The target is a (2Fe-2S) ferredoxin domain-containing protein from Bdellovibrio.

Target sequence: MKHEENPWSKGIVLICTKCHKSISPKLLEEEGNSADNLKMFLKKSFKESGDGSKIRVVTTSCLDVCIDDTQAVTFASTEGETETFAIHPEKDREKLLKHLYQKIK

Starting nanobody, numbered sequentially along the chain: QVQLQESGGGLVQAGGSLRLSCAASGNISSIFYMGWYRQAPGKEREFVAGILPSTTKYADSVKGRFTISRDNAKNTVYLQMNSLKPEDTAVYYCAAELIDTEGLYWGQGTQVTVSS

Predicted complex (target, then binder):
Amino acid sequence: MKHEENPWSKGIVLICTKCHKSISPKLLEEEGNSADNLKMFLKKSFKESGDGSKIRVVTTSCLDVCIDDTQAVTFASTEGETETFAIHPEKDREKLLKHLYQKIK
Amino acid sequence: QVQLQESGGGLVQAGGSLRLSCAASGNISSIFYMGWYRQAPGKEREFVAGILPSTTKYADSVKGRFTISRDNAKNTVYLQMNSLKPEDTAVYYCAAELIDTEGLYWGQGTQVTVSS
Repeated sequence: MKHEENPWSKGIVLICTKCHKSISPKLLEEEGNSADNLKMFLKKSFKESGDGSKIRVVTTSCLDVCIDDTQAVTFASTEGETETFAIHPEKDREKLLKHLYQKIK
Repeated sequence: QVQLQESGGGLVQAGGSLRLSCAASGNISSIFYMGWYRQAPGKEREFVAGILPSTTKYADSVKGRFTISRDNAKNTVYLQMNSLKPEDTAVYYCAAELIDTEGLYWGQGTQVTVSS
């Protein structure tokens, strides 16, 4: 077994695709899976700011953080810190983005 | 810190257009958000338009008429104002929010006057 270095220098964001089933449709304006939409928003932002090699954004199956009407998101830092959020996937995405920029500086 | 300098204001007839510019200097690598706000005489300052790395936001009163854009090479944000109305008359302020701080840094403002 060989040790490999992470291709993302600062961390990885994990967005649960299962949470969408627990979010009331009235709370969402966008069509499609909330996790996929949030992933696209974050990835586009990091690409445009030149930070795409620092942080990886992926969708995943269950994170065991399903709270009704929220989107689970986990950030795992290459420095060993992990954080898990339960957010509104549309209303809180800008707060999340700002926080992630703070973490990948 | 960050310094913001607005330009491009002036007098224009209703239906006309203006383009405002806001040049940022100082610690610009930490800017997260830039936006435009306006204040008419006797009124509170209100949000007009804002720009983040991958998205823009507009007040309902300007949607479809105003466009915010950014030139990252020049650290400058623009507000293209089309189909101007007398109600758009105000001092327009540029604002920026840094990654590491709460609150907004403000420019000095530029006057926009729309005559009927």

All structures and outcomes here come from computation, so every statement about binding is a prediction and not a measurement.

The first design changes the nanobody's glutamate 97 to tryptophan. This CDR3 glutamate packs against the target's Lys98 and forms a salt bridge with it. Predicted affinity decreases, and the starting sequence remains the incumbent, the best design so far. The model cannot place the variant reliably, but trading a complementary charge for a bulky neutral ring is a plausible cause.

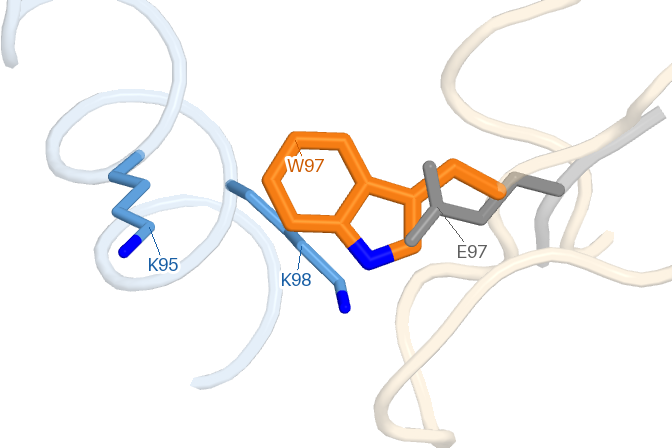
Glutamate 97 to tryptophan, with the old side chain in gray, the new one in orange and the target's Lys95 and Lys98 in blue. These views use one predicted model apiece and draw its polar contacts as dashes; only those that persist from model to model count as bonds in the text.

The next substitution is serine 54 to glycine in CDR2, where the serine lies against the target's Lys44 and Ser45 and hydrogen bonds to the latter. The design comes out far ahead in the prediction and becomes the incumbent. The backbone of Gly54 hydrogen bonds to the target's Glu48, while the neighboring Pro53 gains a backbone hydrogen bond to the target's Ser45 and packs against Ser49. Removing the side chain probably lets the loop settle more closely against this helix.

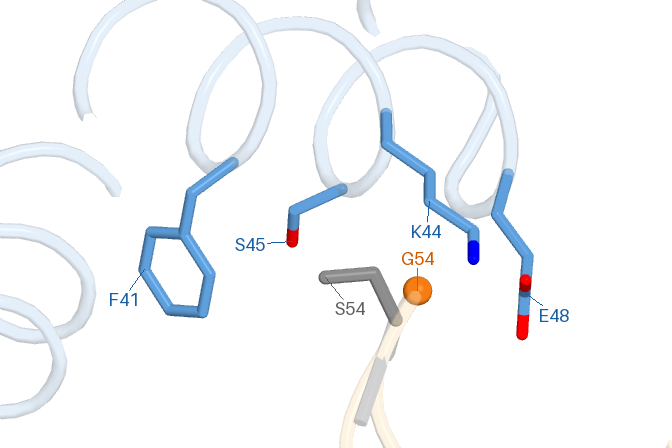
Serine 54 to glycine, with the target's Phe41, Lys44, Ser45 and Glu48.

In CDR3, isoleucine 99 to leucine alters a residue that rests on the target's Tyr101 and Gln102 and makes a backbone hydrogen bond to Gln102. Predicted affinity is essentially unchanged, so the incumbent stays. Leucine preserves these contacts and also reaches the target's Lys98, suggesting that either branched hydrocarbon suits the site.

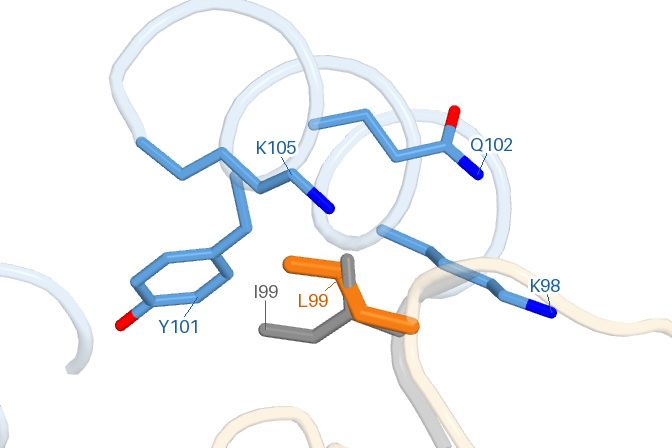
Isoleucine 99 to leucine, with the target's Lys98, Tyr101, Gln102 and Lys105.

Two substitutions now come together, tyrosine 33 to arginine and aspartate 100 to glutamate. The CDR1 tyrosine has no consistent contact with the target, whereas the aspartate forms a salt bridge with its Lys105. Predicted affinity increases, and both are carried forward. Arg33 pairs with the target's Glu94, while Glu100 gives up the lysine and only grazes Gln102. The binder's Pro53 also exchanges contact with the target's Tyr101 for Glu48. The new charge pair is an attractive explanation, although neither substitution is tested alone.

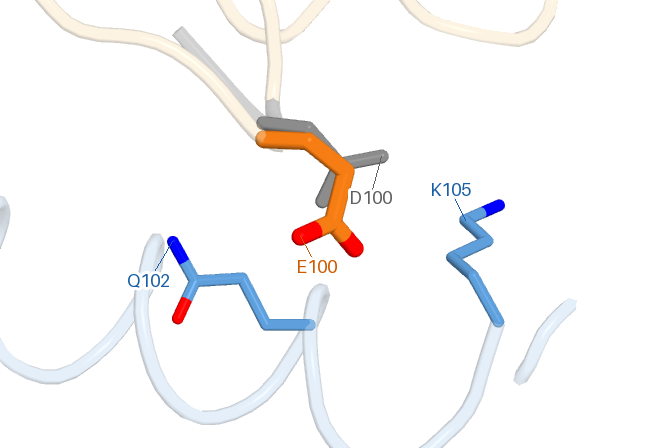
Aspartate 100 to glutamate, with the target's Gln102 and Lys105.

The following design combines lysine 57 to alanine with isoleucine 99 to proline. The CDR2 lysine forms a salt bridge with the target's Glu94, and the isoleucine packs against the target's Tyr101, Gln102 and Lys105 while hydrogen bonding to Gln102. By the model, this design is far less likely to bind than the incumbent. Ala57 loses steady contact, and Pro99 keeps only the packing against Tyr101 and Gln102. Proline lacks an amide hydrogen and constrains the backbone, which may explain the missing hydrogen bond, but the lost charge could matter as well.

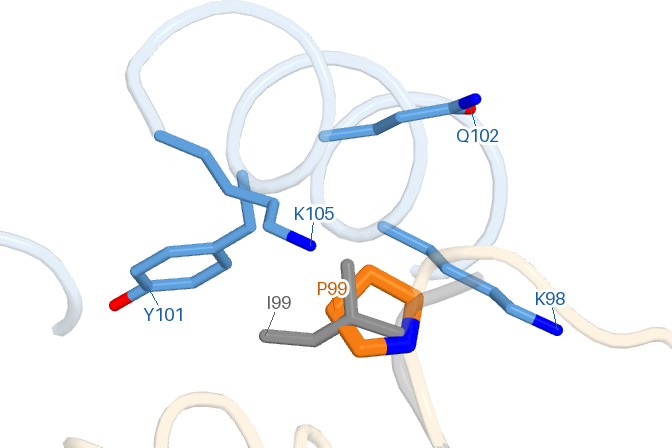
Isoleucine 99 to proline, with the target's Lys98, Tyr101, Gln102 and Lys105.

Leucine 52 to arginine is paired with leucine 98 to glycine. The first leucine, in CDR2, brushes the target's Glu94 and Leu97; the second, in CDR3, hydrogen bonds through its backbone to the target's Lys98. Predicted affinity decreases sharply. Yet Arg52 packs against the target's Phe41 and Leu97, hydrogen bonds to Ser45 and pairs with Glu94, and Gly98 retains the backbone bond. Meanwhile, the binder's Thr55 and Glu97 stop packing against the target's Phe41 and Lys98, respectively. Arginine may crowd its neighbors, or glycine may loosen CDR3.

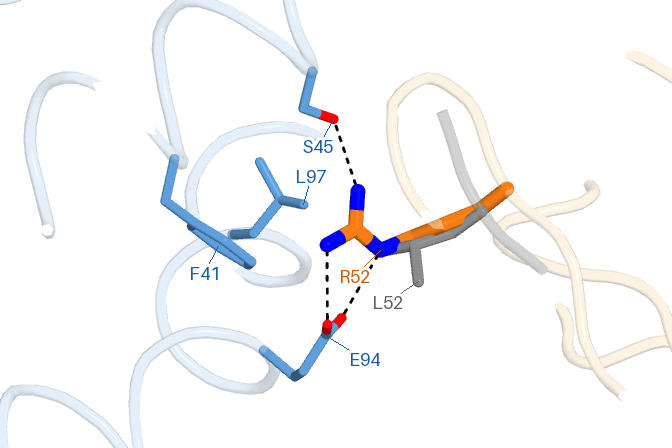
Leucine 52 to arginine, with the target's Phe41, Ser45, Glu94 and Leu97.

Another design makes the substitutions leucine 52 to glutamine and glutamate 100 to methionine. Both existing residues touch the target lightly, the leucine at Glu94 and Leu97 and the glutamate at Gln102. The pair comes out behind in the prediction. Gln52 hydrogen bonds to Glu94 and Met100 packs against Gln102, so the contacts offer no clear explanation.

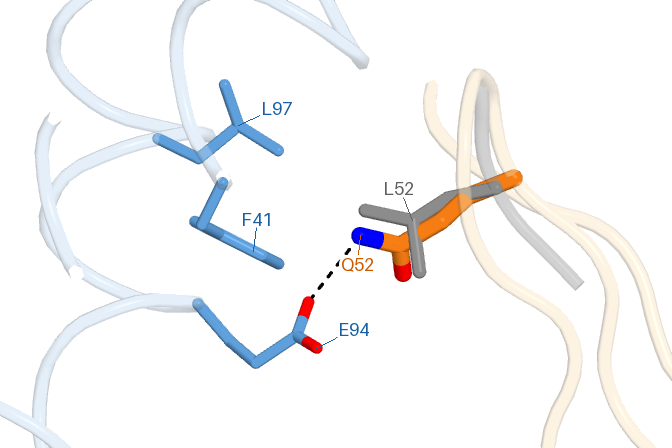
Leucine 52 to glutamine, with the target's Phe41, Glu94 and Leu97.

Next are phenylalanine 32 to asparagine and lysine 57 to asparagine. The CDR1 phenylalanine sits against the target's Leu97, Lys98 and Tyr101, and the lysine pairs with its Glu94. A large decrease in predicted affinity follows, with no dependable model of the complex. A small amide is probably a poor replacement for a ring on this largely nonpolar patch, although the loss of the positive charge may share the blame.

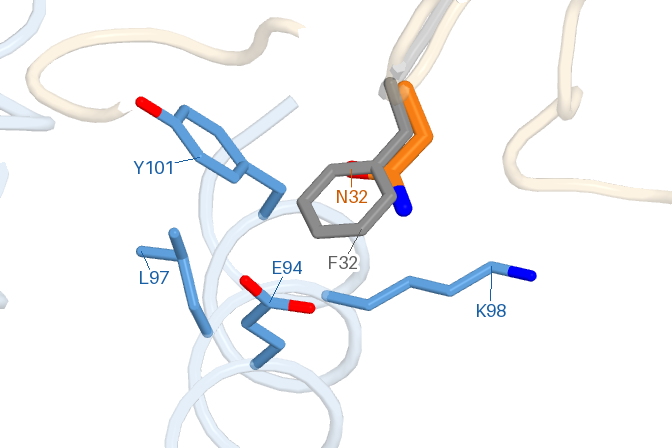
Phenylalanine 32 to asparagine, laid onto the earlier design's pose, with the target's Glu94, Leu97, Lys98 and Tyr101.

Leucine 52 to phenylalanine is tested alone, again replacing light contacts with the target's Glu94 and Leu97. The model rates the design less likely to bind than the incumbent. The ring packs against both residues and the target's Phe41, but the binder's Thr55 loses its own contact with Phe41. As with arginine, a larger side chain here appears to gain contacts at a neighbor's expense.

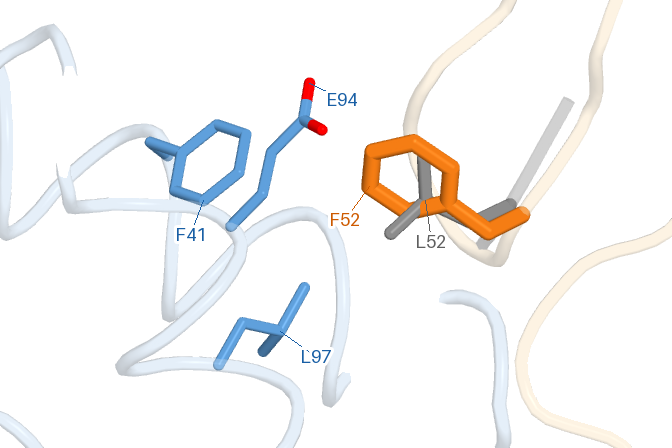
Leucine 52 to phenylalanine, with the target's Phe41, Glu94 and Leu97.

Threonine 55 to histidine is combined with isoleucine 99 to leucine. The threonine rests on the target's Phe41, and the isoleucine on its Tyr101, Gln102 and Lys105. This design comes out ahead in the prediction and replaces the incumbent. His55 packs against the target's Phe41, Lys44 and Ser45 and hydrogen bonds to the Phe41 backbone, although Gly54 loses its bond to the target's Glu48. Leu99 reproduces the isoleucine's contacts. Since leucine alone made little difference earlier, the likelier source of the gain is histidine, whose ring can both pack and hydrogen bond.

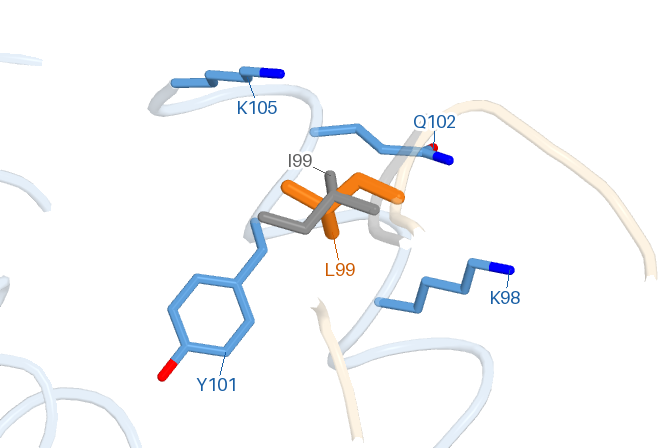
Isoleucine 99 to leucine, with the target's Lys98, Tyr101, Gln102 and Lys105.

The next design carries serine 30 to glutamate and leucine 99 to histidine. The CDR1 serine grazes the target's Lys105, while the leucine lies against Tyr101, Gln102 and Lys105 and hydrogen bonds to Gln102. Predicted affinity decreases. Glu30 forms a salt bridge with Lys105, but His99 retains only the packing against Tyr101. A polar ring may fit this surface less well than a branched aliphatic side chain.

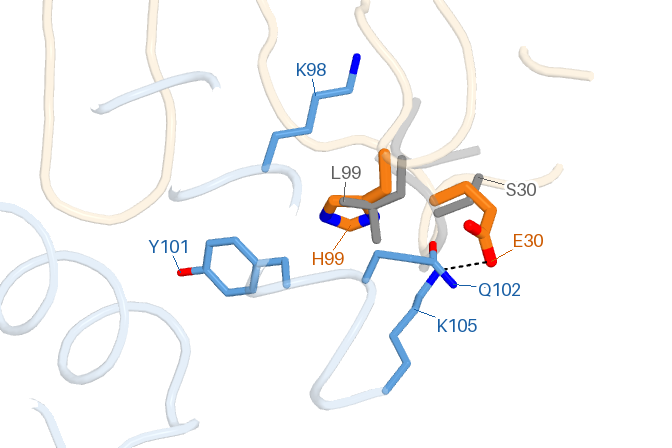
Leucine 99 to histidine and serine 30 to glutamate, with the target's Lys98, Tyr101, Gln102 and Lys105.

Proline 53 to serine and glycine 54 to tyrosine alter adjacent CDR2 residues. The proline packs against the target's Ser45, Glu48 and Ser49, with a backbone hydrogen bond to Ser45, and the glycine skims Lys44, Ser45 and Glu48. The result falls far behind the incumbent in the prediction. Both new residues hydrogen bond to Glu48, but the backbone bond to Ser45 disappears, and the binder's His55 loses its bond to the target's Phe41 and its packing against Lys44. The loop's close fit probably depends on proline's rigidity, glycine's small size, or both.

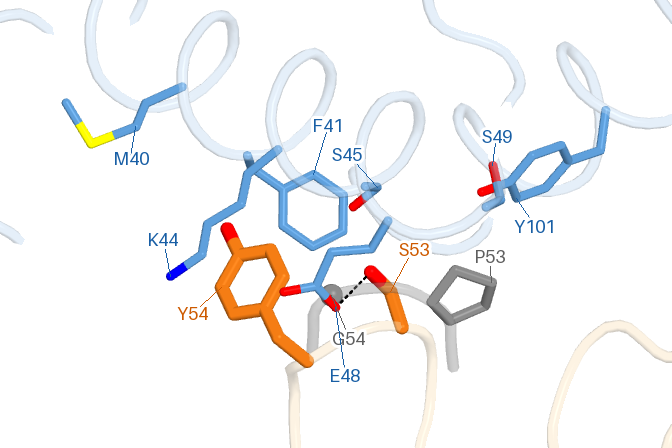
Proline 53 to serine and glycine 54 to tyrosine, with target residues including Phe41, Lys44, Ser45, Glu48 and Ser49.

Serine 30 to glutamate returns, this time with arginine 33 to methionine. The serine lies just within reach of the target's Lys105, and the arginine pairs with its Glu94. Predicted affinity holds about level, and neither substitution is kept. Met33 scarcely contacts Glu94, but Glu30 pairs with Lys105 and the binder's Lys57 regains its salt bridge with Glu94. These gains may offset the loss of arginine.

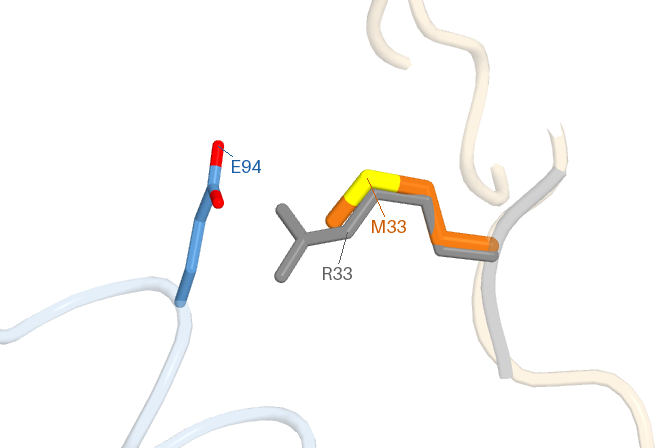
Arginine 33 to methionine, with the target's Glu94.

Leucine 52 to tyrosine is tried with proline 53 to leucine. The leucine now packs against the target's Glu94 and Leu97, and the proline against its Ser45, Glu48 and Ser49. The design is much less likely to bind, by the model. Tyr52 adds contact with the target's Phe41 and a hydrogen bond to Glu94. Leu53 contacts the target's Ser45, Leu97 and Tyr101 but lacks proline's backbone bond, and the binder's Phe32 loses Tyr101. The added bulk may disturb the surrounding packing.

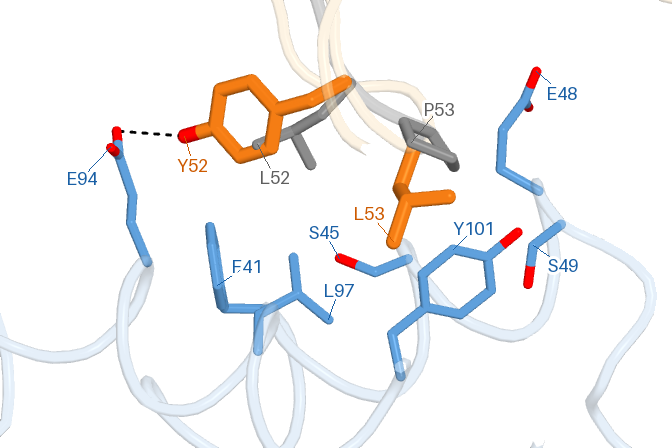
Proline 53 to leucine and leucine 52 to tyrosine, with target residues including Phe41, Ser45, Glu94, Leu97 and Tyr101.

The following pair is leucine 52 to isoleucine and glutamate 100 to tyrosine. The leucine contacts the target's Glu94 and Leu97, and in this incumbent the glutamate pairs with the target's Lys105. Predicted affinity increases, making this the new incumbent. Ile52 packs only against Glu94, while Tyr100 lies against the target's Gln102 and hydrogen bonds to its backbone. The binder's Pro53 recovers contact with the target's Tyr101, and Lys57 pairs with Glu94. A compact residue at 52 may leave its neighbors room, and tyrosine may anchor CDR3, but their contributions cannot be separated.

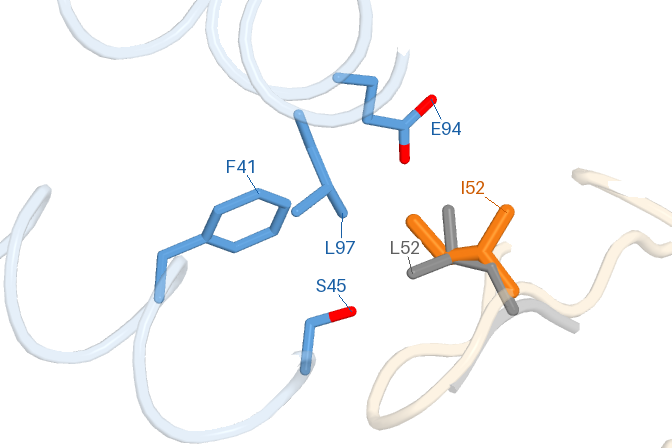
Leucine 52 to isoleucine, with the target's Phe41, Ser45, Glu94 and Leu97.

Proline 53 to leucine is then joined by glutamate 97 to tryptophan. The proline hydrogen bonds to the target's Ser45 and packs against Glu48, Ser49 and Tyr101; the glutamate pairs with the target's Lys98. In the prediction the design comes out far behind, and its placement on the target is uncertain. Tryptophan was already unfavorable alone, and losing the proline may compound the damage.

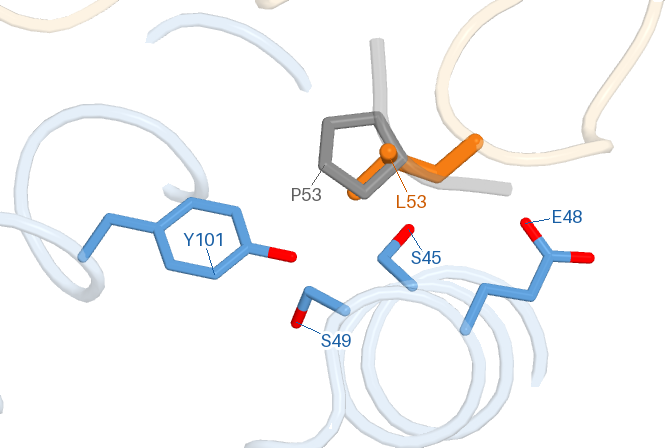
Proline 53 to leucine, with the target's Ser45, Glu48, Ser49 and Tyr101.

Phenylalanine 32 to leucine, on its own, replaces the ring lying against the target's Leu97, Lys98 and Tyr101. Predicted affinity decreases greatly. Leucine still contacts Lys98 and Tyr101 but misses Leu97, and the binder's Pro53 also loses Tyr101. Hydrophobic character alone seems insufficient, as the patch probably needs the ring's reach and flat surface.

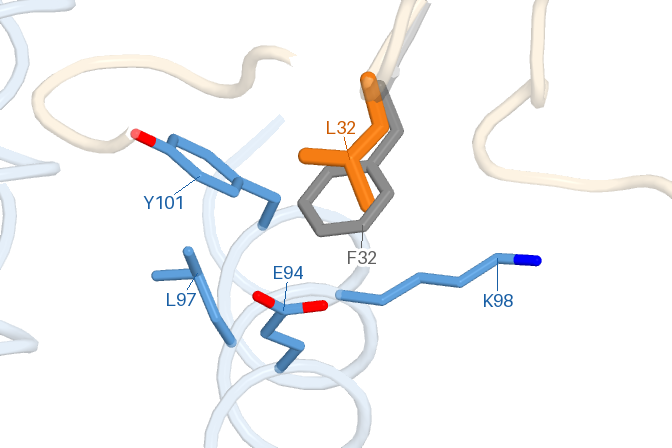
Phenylalanine 32 to leucine, with the target's Glu94, Leu97, Lys98 and Tyr101.

Phenylalanine 32 to leucine is also combined with tyrosine 100 to phenylalanine, altering the same ring along with the residue that packs against and hydrogen bonds to the target's Gln102. The model finds binding far less likely and gives no trustworthy arrangement of the complex. Because Leu32 alone causes a large predicted loss, this says little about the value of the tyrosine's hydroxyl group.

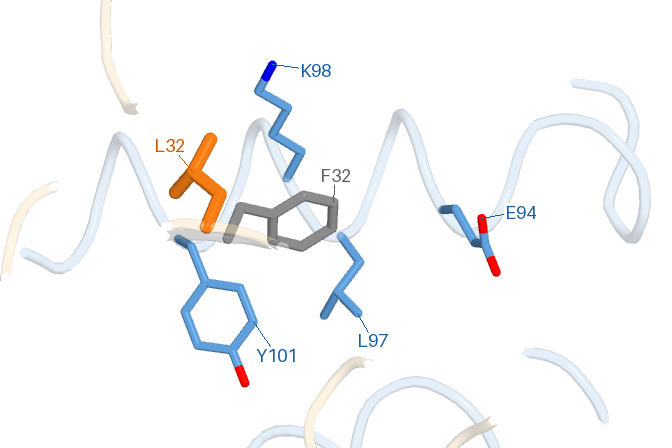
Phenylalanine 32 to leucine, laid onto the earlier design's pose, with the target's Glu94, Leu97, Lys98 and Tyr101.

The best design overall is therefore the incumbent carrying tyrosine 33 to arginine, leucine 52 to isoleucine, serine 54 to glycine, threonine 55 to histidine, isoleucine 99 to leucine and aspartate 100 to tyrosine, the last by way of glutamate. It comes out far ahead of the starting nanobody in the prediction, and its interface is modeled with confidence.

Final sequence: QVQLQESGGGLVQAGGSLRLSCAASGNISSIFRMGWYRQAPGKEREFVAGIIPGHTKYADSVKGRFTISRDNAKNTVYLQMNSLKPEDTAVYYCAAELLYTEGLYWGQGTQVTVSS

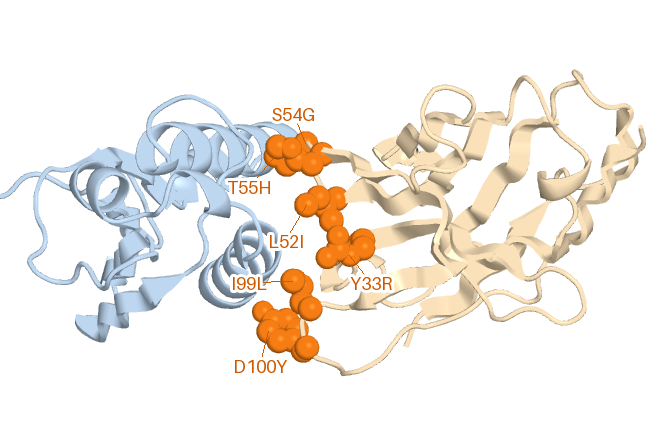
The final complex, with the target in pale blue, the binder in pale orange and the side chains that differ from the start as orange spheres.

Against this target, the predictions favor an aromatic ring at binder position 32, covering the target's Leu97, Lys98 and Tyr101. Complementary charges flank it: Glu97 meets the target's Lys98, and Arg33 and Lys57 meet its Glu94, although Arg33 appears replaceable when other salt bridges form. In CDR2, the favored pattern is a compact aliphatic residue at 52, proline at 53, glycine at 54 and histidine at 55, fitted against the target helix that runs from Phe41 to Ser49. In CDR3, it is leucine or isoleucine at 99 and tyrosine at 100 beside the target's Gln102, with backbone hydrogen bonds from binder residues 98 and 99 to the target's Lys98 and Gln102.

The predictions argue most directly against shrinking the binder's Phe32, replacing its Glu97 with tryptophan, or putting a large ring at 52. With less certainty, since these substitutions come in pairs, they also disfavor losing Pro53 or Lys57, adding bulk at 54, and placing proline or histidine at 99. Extra contacts at one position are best avoided when they cost the neighboring residues their fit.